# Tuning a nanobody against a penicillinase repressor

The target is a penicillinase repressor from Anaerobutyricum hallii, or possibly one domain of it. The site is a patch of helix and strand with oily side chains and some charged ones. The binder is a nanobody, with three variable loops (CDR1 to CDR3) on a supporting framework.

Target sequence: MTDSIIRLTKSEEKIMKMFWKQNGEPLTSSEVVEASPDRNWKASSVHLLLNSLLNKGVIEVRGFKRTAKNYARTFQPSLSKIESTYIILS

Starting nanobody: QVQLVESGGGLVQAGGSLRLSCAASGSISNINNLGWYRQAPGKERELVAAIIVAFDATYYADSVKGRFTISRDNAKNTVYLQMNSLKPEDTAVYYCAALSAETRRRYWGQGTQVTVSS

Predicted complex (target, then binder):
Amino acid sequence: MTDSIIRLTKSEEKIMKMFWKQNGEPLTSSEVVEASPDRNWKASSVHLLLNSLLNKGVIEVRGFKRTAKNYARTFQPSLSKIESTYIILS
Amino acid sequence: QVQLVESGGGLVQAGGSLRLSCAASGSISNINNLGWYRQAPGKERELVAAIIVAFDATYYADSVKGRFTISRDNAKNTVYLQMNSLKPEDTAVYYCAALSAETRRRYWGQGTQVTVSS
């Protein structure tokens, strides 16, 4: 069933396009910032934007990557959600 | 309304190539996602390759990366799947699919058989 519609903001669109340039590889929030040199959003907003994309279901937590003291979540596009959902870009 | 017609399937030796075509009738500007799926006997249908129009992106299943290439000709309303270095495990019915923005429904072609012999 494919009657779902998801609207993305311009910043959310930029992040999703960055993920697909990386062939959907899982990235930490820091890696998302590093992979987005041409971003139209502030680095300090990355967690807010990723949480928004998680709530919309277009990305998912895939695993964890070791940091100096802790582990950071890694995020990737949700292929099943994206292929079954009509996405509107702002 | 979108209609999809696949062509280009057939019997081919392992290591060979085939090019599948999927002709779409209707407004292609209302198509959100275009993809190729395959289903082998007794298996679930799986996504092989897709063009994700919203993000200007392509996707390939790990089993076909480097061997298959999806492309689109907007002037002809046609999607292609170039399949190189074919293996017996690629044997399946291949289906073209499109997600219509207008109806918010996914449309499927009738399928085309690809058989890869050793």

Residues are numbered sequentially along each chain, not by an antibody scheme. Every structure and outcome here comes from computation, and no affinity has been measured.

Initially, the binder's CDR2 lies around the target's Trp20 and Ile82, while CDR3 meets the target's Ile5, Glu83, Thr85 and Tyr86. Each step makes one substitution in the running best, at first the starting nanobody, and is compared with it.

## Step 1: F55E

Does F55E weaken or strengthen the binder's grip? The prediction is that it weakens it.

The binder's Phe55, in CDR2, nestles among the target's Leu8, Met16, Lys17, Trp20, Ile82 and Ile87. With glutamate, no reliable bound arrangement emerges. Burying a charge in this largely oily pocket is probably costly, even with a lysine nearby. Phe55 stays.

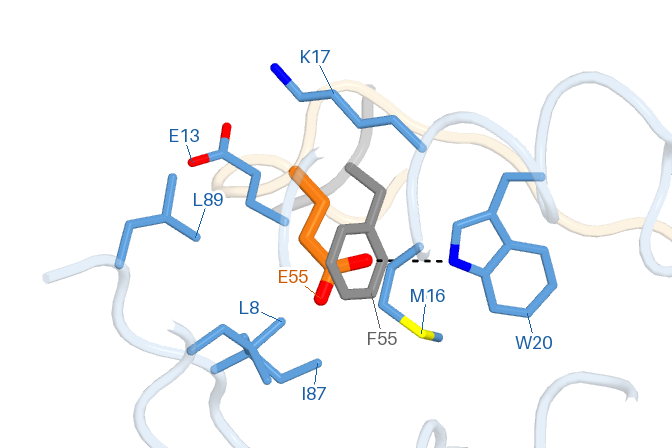
F55E beside the target's Leu8, Met16, Lys17 and Trp20, with the old side chain gray, the new one orange and target residues blue. Only one of the repeated predictions is pictured each time, with dashes for its possible hydrogen bonds; the discussion ignores those that don't recur across predictions.

## Step 2: R106S

Is R106S worth synthesizing for tighter binding? Probably not, as predicted binding is about the same.

In CDR3, the binder's Arg106 hydrogen-bonds to the backbone of the target's Glu83. Serine only grazes that residue and the target's Met1. Since the outcome hardly moves, the bond seems dispensable here. The running best is unchanged.

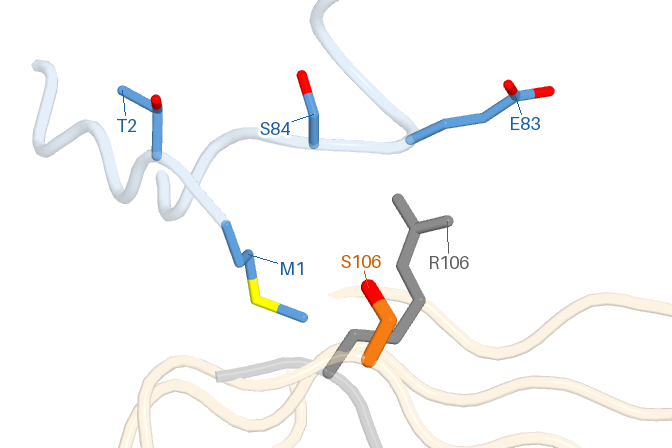
R106S with the target's Met1, Thr2, Glu83 and Ser84.

## Step 3: F55R

Does F55R improve recognition of the target? No, modelled recognition worsens.

Arginine, like glutamate, leaves the complex without a dependable model, so no new contacts can be described. Both charges fare worse than the binder's Phe55, suggesting that the pocket around the target's Met16 and Trp20 prefers a nonpolar occupant. Phe55 is retained.

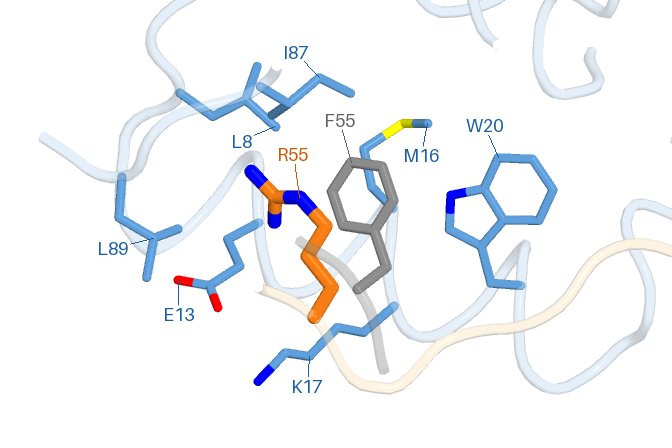
F55R with the target's Leu8, Glu13, Met16, Lys17 and Trp20.

## Step 4: N33F

Should you worry that N33F might wreck binding? No, it is predicted to enhance it.

The binder's Asn33, in CDR1, hydrogen-bonds to the target's backbone at Ile82 and Glu83. Phenylalanine rests against the same residues instead, while the binder's Asn32 moves its hydrogen bond from the target's Thr85 backbone to that of Ile87. The ring's broad surface may be worth more than the polar bonds it replaces. N33F joins the running best.

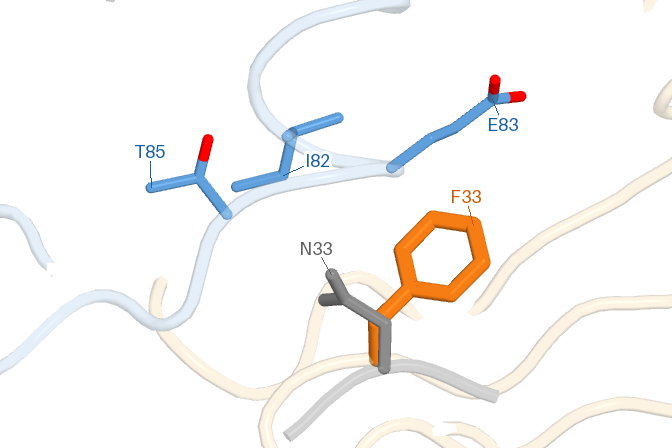
N33F with the target's Ile82, Glu83 and Thr85.

## Step 5: T58V

What would you expect from T58V? Expect roughly unchanged binding.

The binder's Thr58, in CDR2, only brushes the target's Trp20 and Asn23, and the similarly sized valine makes no lasting contact. A salt bridge appears between the binder's Asp56 and the target's Lys17, with no evident net benefit. Thr58 remains.

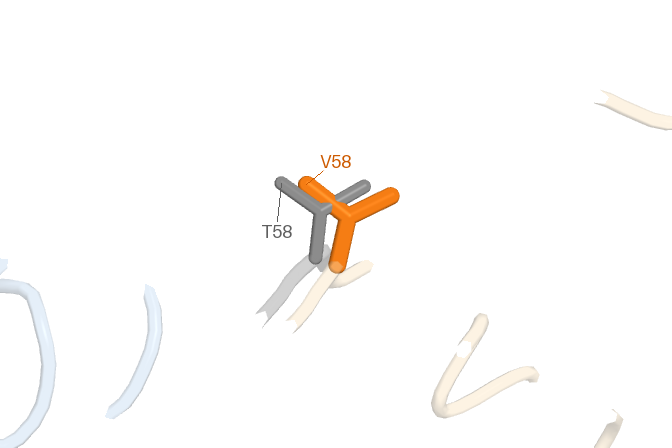
T58V, with no target residue close enough to draw.

## Step 6: I52Y

Does I52Y loosen or tighten the grip? It is predicted to loosen it greatly.

The binder's Ile52, in CDR2, sits against the target's Trp20 and Ile82. With tyrosine, the nanobody cannot be placed convincingly. A long, rigid ring with a hydroxyl tip probably does not fit where the compact isoleucine does. Ile52 is kept.

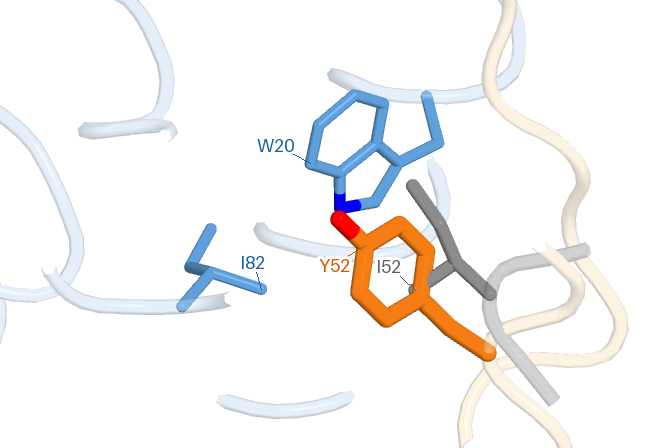
I52Y with the target's Trp20 and Ile82.

## Step 7: Y59L

Is Y59L worth making for tighter binding? No, it is predicted to bind worse.

The binder's Tyr59, in CDR2, leans on the target's Leu79. Leucine keeps that contact and adds the target's Trp20. Other contacts appear too, although the binder's Phe55 trades the target's Ile82 for Leu89. These changes do not clearly explain the decline, and the substitution is dropped.

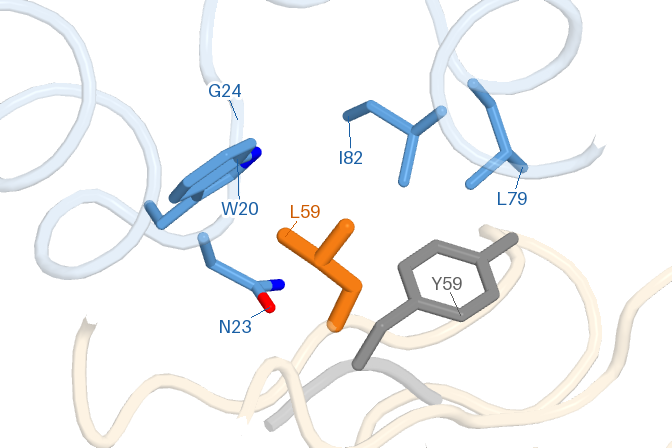
Y59L with the target's Trp20, Leu79 and Ile82.

## Step 8: A54V

Does A54V confer better recognition? Yes, computed recognition improves.

The binder's Ala54, in CDR2, scarcely reaches the target's Lys17 and Leu89. Valine settles against the target's Ile87 and Leu89. Its extra methyl groups plausibly fill spare room beside this oily strand. A54V is carried forward with N33F.

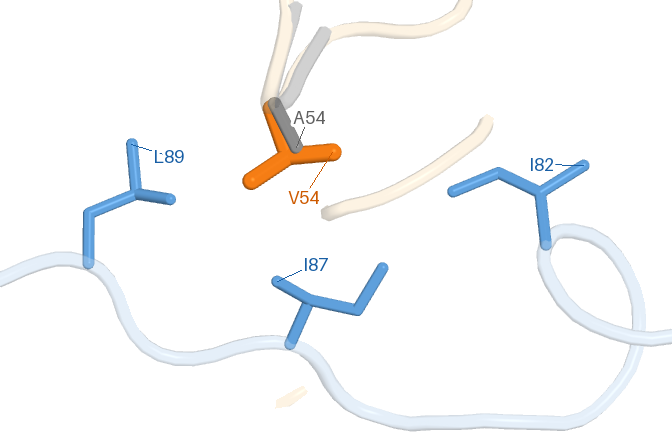
A54V with the target's Ile82, Ile87 and Leu89.

## Step 9: F55W

Is F55W a reason to worry about binding? Yes, binding is predicted to become far worse.

Of the target residues surrounding the binder's Phe55, tryptophan keeps only Trp20, and it lies against Tyr86 and Leu89 instead. The binder's Asn32 also loses its hydrogen bond to the target's Ile87. The double ring seems too large for the pocket, despite being aromatic. Phe55 stays.

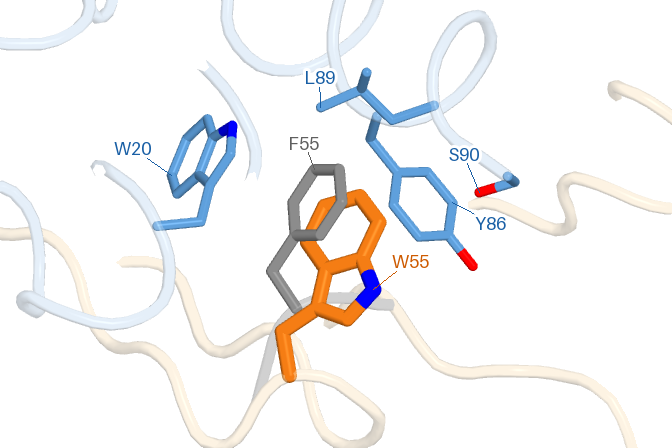
F55W, with the old binder laid onto the new pose, beside the target's Trp20, Tyr86, Leu89 and Ser90.

## Step 10: R104V

What should happen with R104V? Expect about the same binding.

The binder's Arg104, in CDR3, lies along the target's Ile5 and makes a backbone hydrogen bond with the target's Tyr86. Valine gives up both and only skims the target's Ser4. The binder's Asn32 shifts its hydrogen bond back to the target's Thr85 and gains contact with Tyr86, which may compensate. The substitution is not adopted.

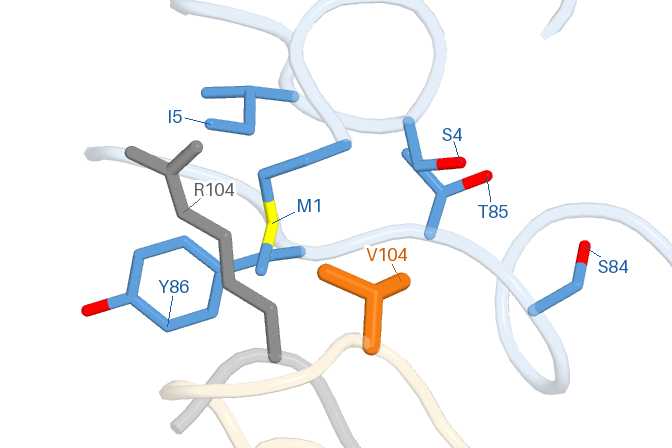
R104V with the target's Ser4, Ile5, Thr85 and Tyr86.

## Step 11: F55H

Does F55H weaken or strengthen the hold on the target? It weakens the predicted hold.

Histidine hydrogen-bonds to the target's Glu13 and touches Met16, Trp20 and Tyr86. It loses the contacts that the binder's Phe55 makes with the target's Leu8, Lys17, Ile82 and Ile87. The new bond apparently cannot repay what a smaller, more polar ring gives up. The running best keeps Phe55.

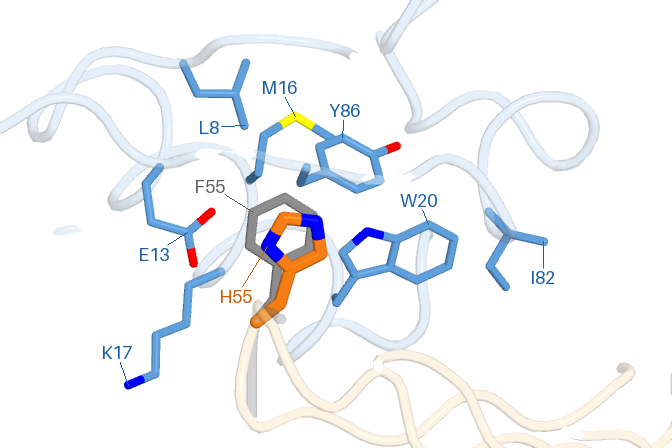
F55H with the target's Glu13, Met16, Trp20 and Tyr86.

## Step 12: R104M

Is R104M worth synthesizing for tighter binding? Yes, its predicted binding is better.

Methionine preserves the contact of the binder's Arg104 with the target's Ile5 and the backbone hydrogen bond with Tyr86, and it also lies against that tyrosine. The gain comes even though the binder's Phe33 and Ile52 lose touch with the target's Ile82. A long, uncharged chain probably suits this nonpolar surface, where valine is too short to offer the same benefit. R104M enters the running best.

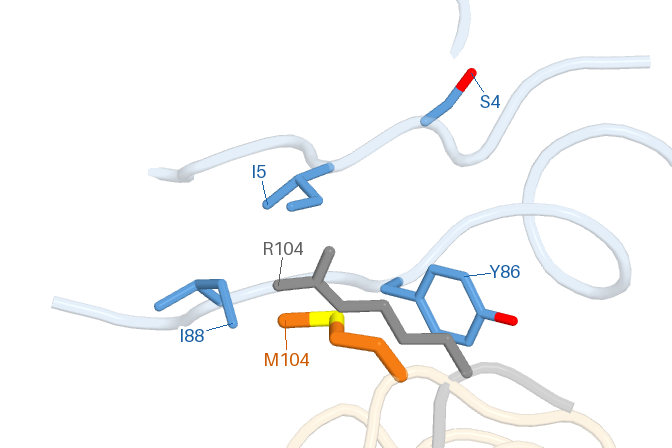
R104M with the target's Ser4, Ile5, Tyr86 and Ile88.

## Step 13: R106Y

Does R106Y improve recognition? No, recognition is predicted to worsen.

Tyrosine rests against the target's Glu83 without the hydrogen bond that the binder's Arg106 makes, and the binder's Asn32 stops pressing against the target's Ile87. Serine also lacks the bond yet is tolerated in an earlier design, so the ring's bulk may be the problem. Arg106 remains.

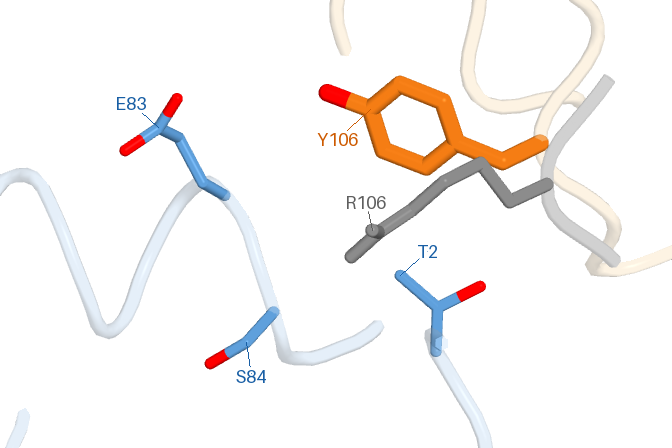
R106Y with the target's Thr2, Glu83 and Ser84.

## Step 14: Y59S

Should you fear that Y59S might spoil binding? No, the prediction is that it enhances it.

Serine still touches the target's Leu79, as the binder's Tyr59 does. The binder's Ile52 now reaches Leu79 too, and its framework Tyr37 comes to rest against the target's Glu83. A much smaller side chain may let these neighbors settle closer, a benefit the bulkier leucine might not provide. Y59S is added to the running best.

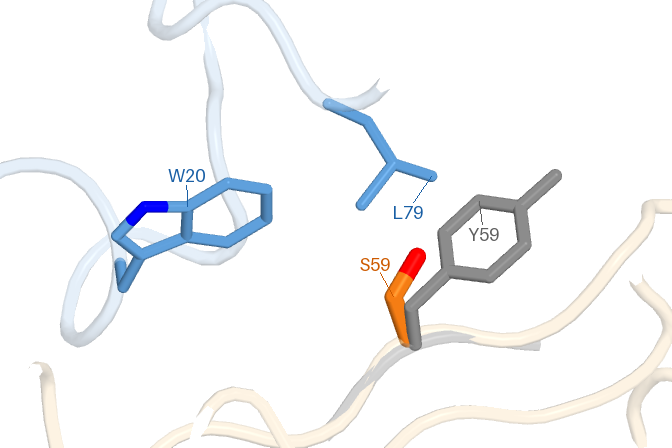
Y59S with the target's Trp20 and Leu79.

## Step 15: L99Y

What would you expect if L99Y were applied? Expect much weaker binding.

The binder's Leu99, in CDR3, sits against the target's Tyr86. Tyrosine loses that contact and meets the target's Glu83 instead. The larger ring probably cannot occupy leucine's place, though this exchange alone hardly explains so large a decline. Leu99 is kept.

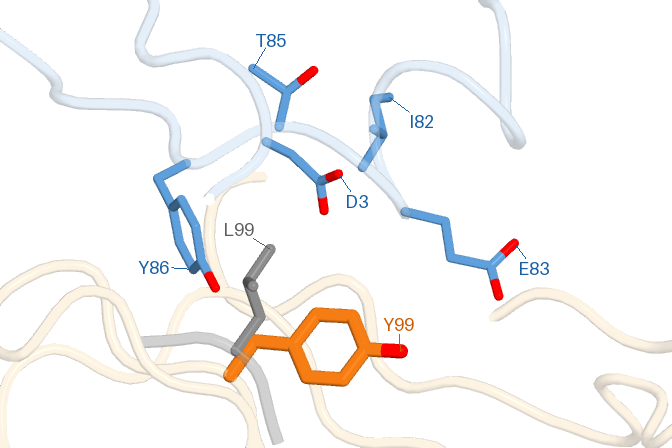
L99Y with the target's Glu83, Thr85 and Tyr86.

## Step 16: L99I

Does L99I weaken or strengthen the grip? Neither, as the modelled grip is essentially unchanged.

Isoleucine keeps the contact between the binder's Leu99 and the target's Tyr86 and adds the target's Glu83. Touching Glu83 is thus not harmful in itself, and tyrosine's trouble more likely lies in its bulk or in leaving Tyr86. The running best stays as it is.

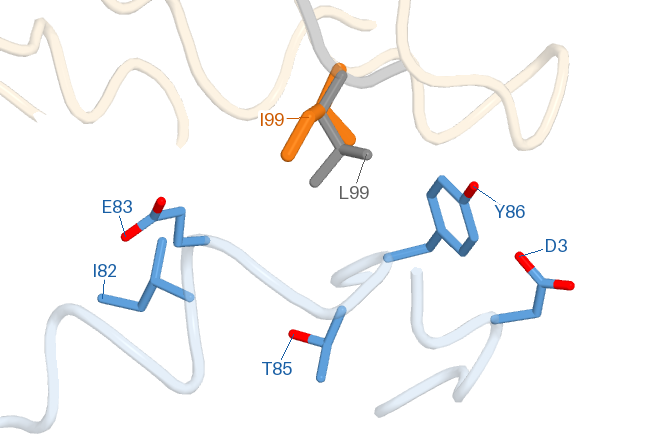
L99I with the target's Glu83, Thr85 and Tyr86.

## Step 17: S100I

Is S100I worth making for tighter binding? No, the expectation is that it binds worse.

The binder's Ser100, in CDR3, only grazes the target's Tyr86, and isoleucine finds no steady partner. The binder's Asn32 and Ala101 gain contact with that tyrosine, but its Leu99 loses contact and its Met104 loses the backbone hydrogen bond. The branched side chain may harm the interface indirectly by reshaping the loop. Ser100 stays.

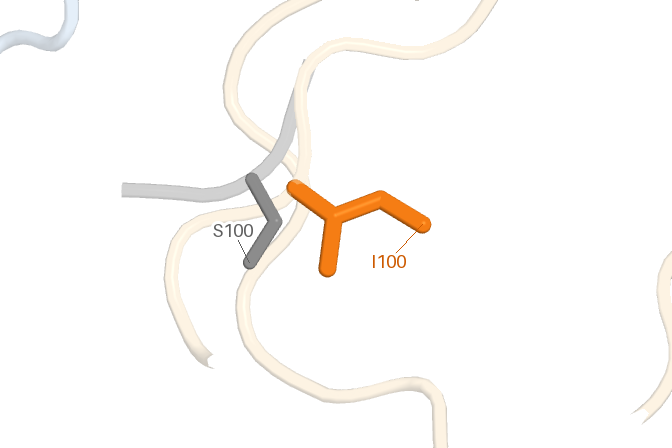
S100I, with no target residue near enough to be shown.

## The resulting design

The best design overall is N33F+A54V+Y59S+R104M. Its predicted binding is far better than the starting nanobody's, and its interface is modelled with confidence.

Final sequence: QVQLVESGGGLVQAGGSLRLSCAASGSISNINFLGWYRQAPGKERELVAAIIVVFDATSYADSVKGRFTISRDNAKNTVYLQMNSLKPEDTAVYYCAALSAETMRRYWGQGTQVTVSS

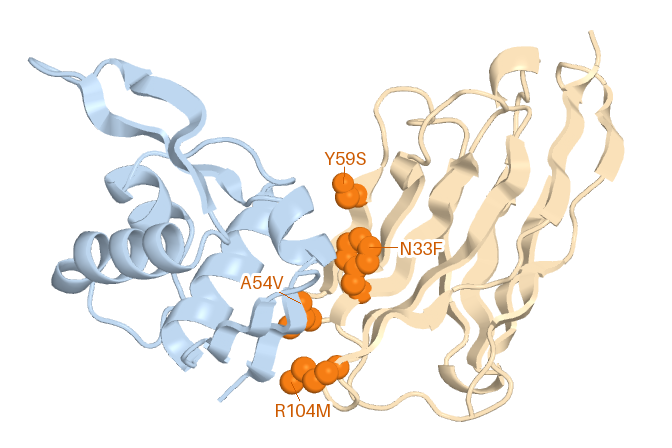
The final complex, with the target pale blue, the binder pale orange and the side chains that differ from the start as orange spheres.

## What this target wants from a binder

The predictions favor closely fitted nonpolar side chains. The binder's Phe55 fills the pocket around the target's Met16, Trp20 and Ile87, and it outperforms both charges, histidine and tryptophan. Beside it, the models prefer a compact Ile52 against the target's Trp20 and Leu79, Val54 against its Ile87 and Leu89, and a small serine at binder position 59.

Around the target's Glu83, they favor the binder's Phe33, with Tyr37 and Arg106 supplying hydrogen bonds, though serine is tolerated at 106. At the target's Tyr86, they favor leucine or isoleucine at binder position 99 and a long, uncharged Met104 that also reaches the target's Ile5. The final model has salt bridges from the binder's Asp56 and Arg106 to the target's Lys17 and Asp3, respectively, but neither is shown to be essential.

The predictions argue against tyrosine at binder positions 52, 99 and 106, leucine at 59 and isoleucine at 100. Added bulk appears to help only where there is room for it and a target surface to meet.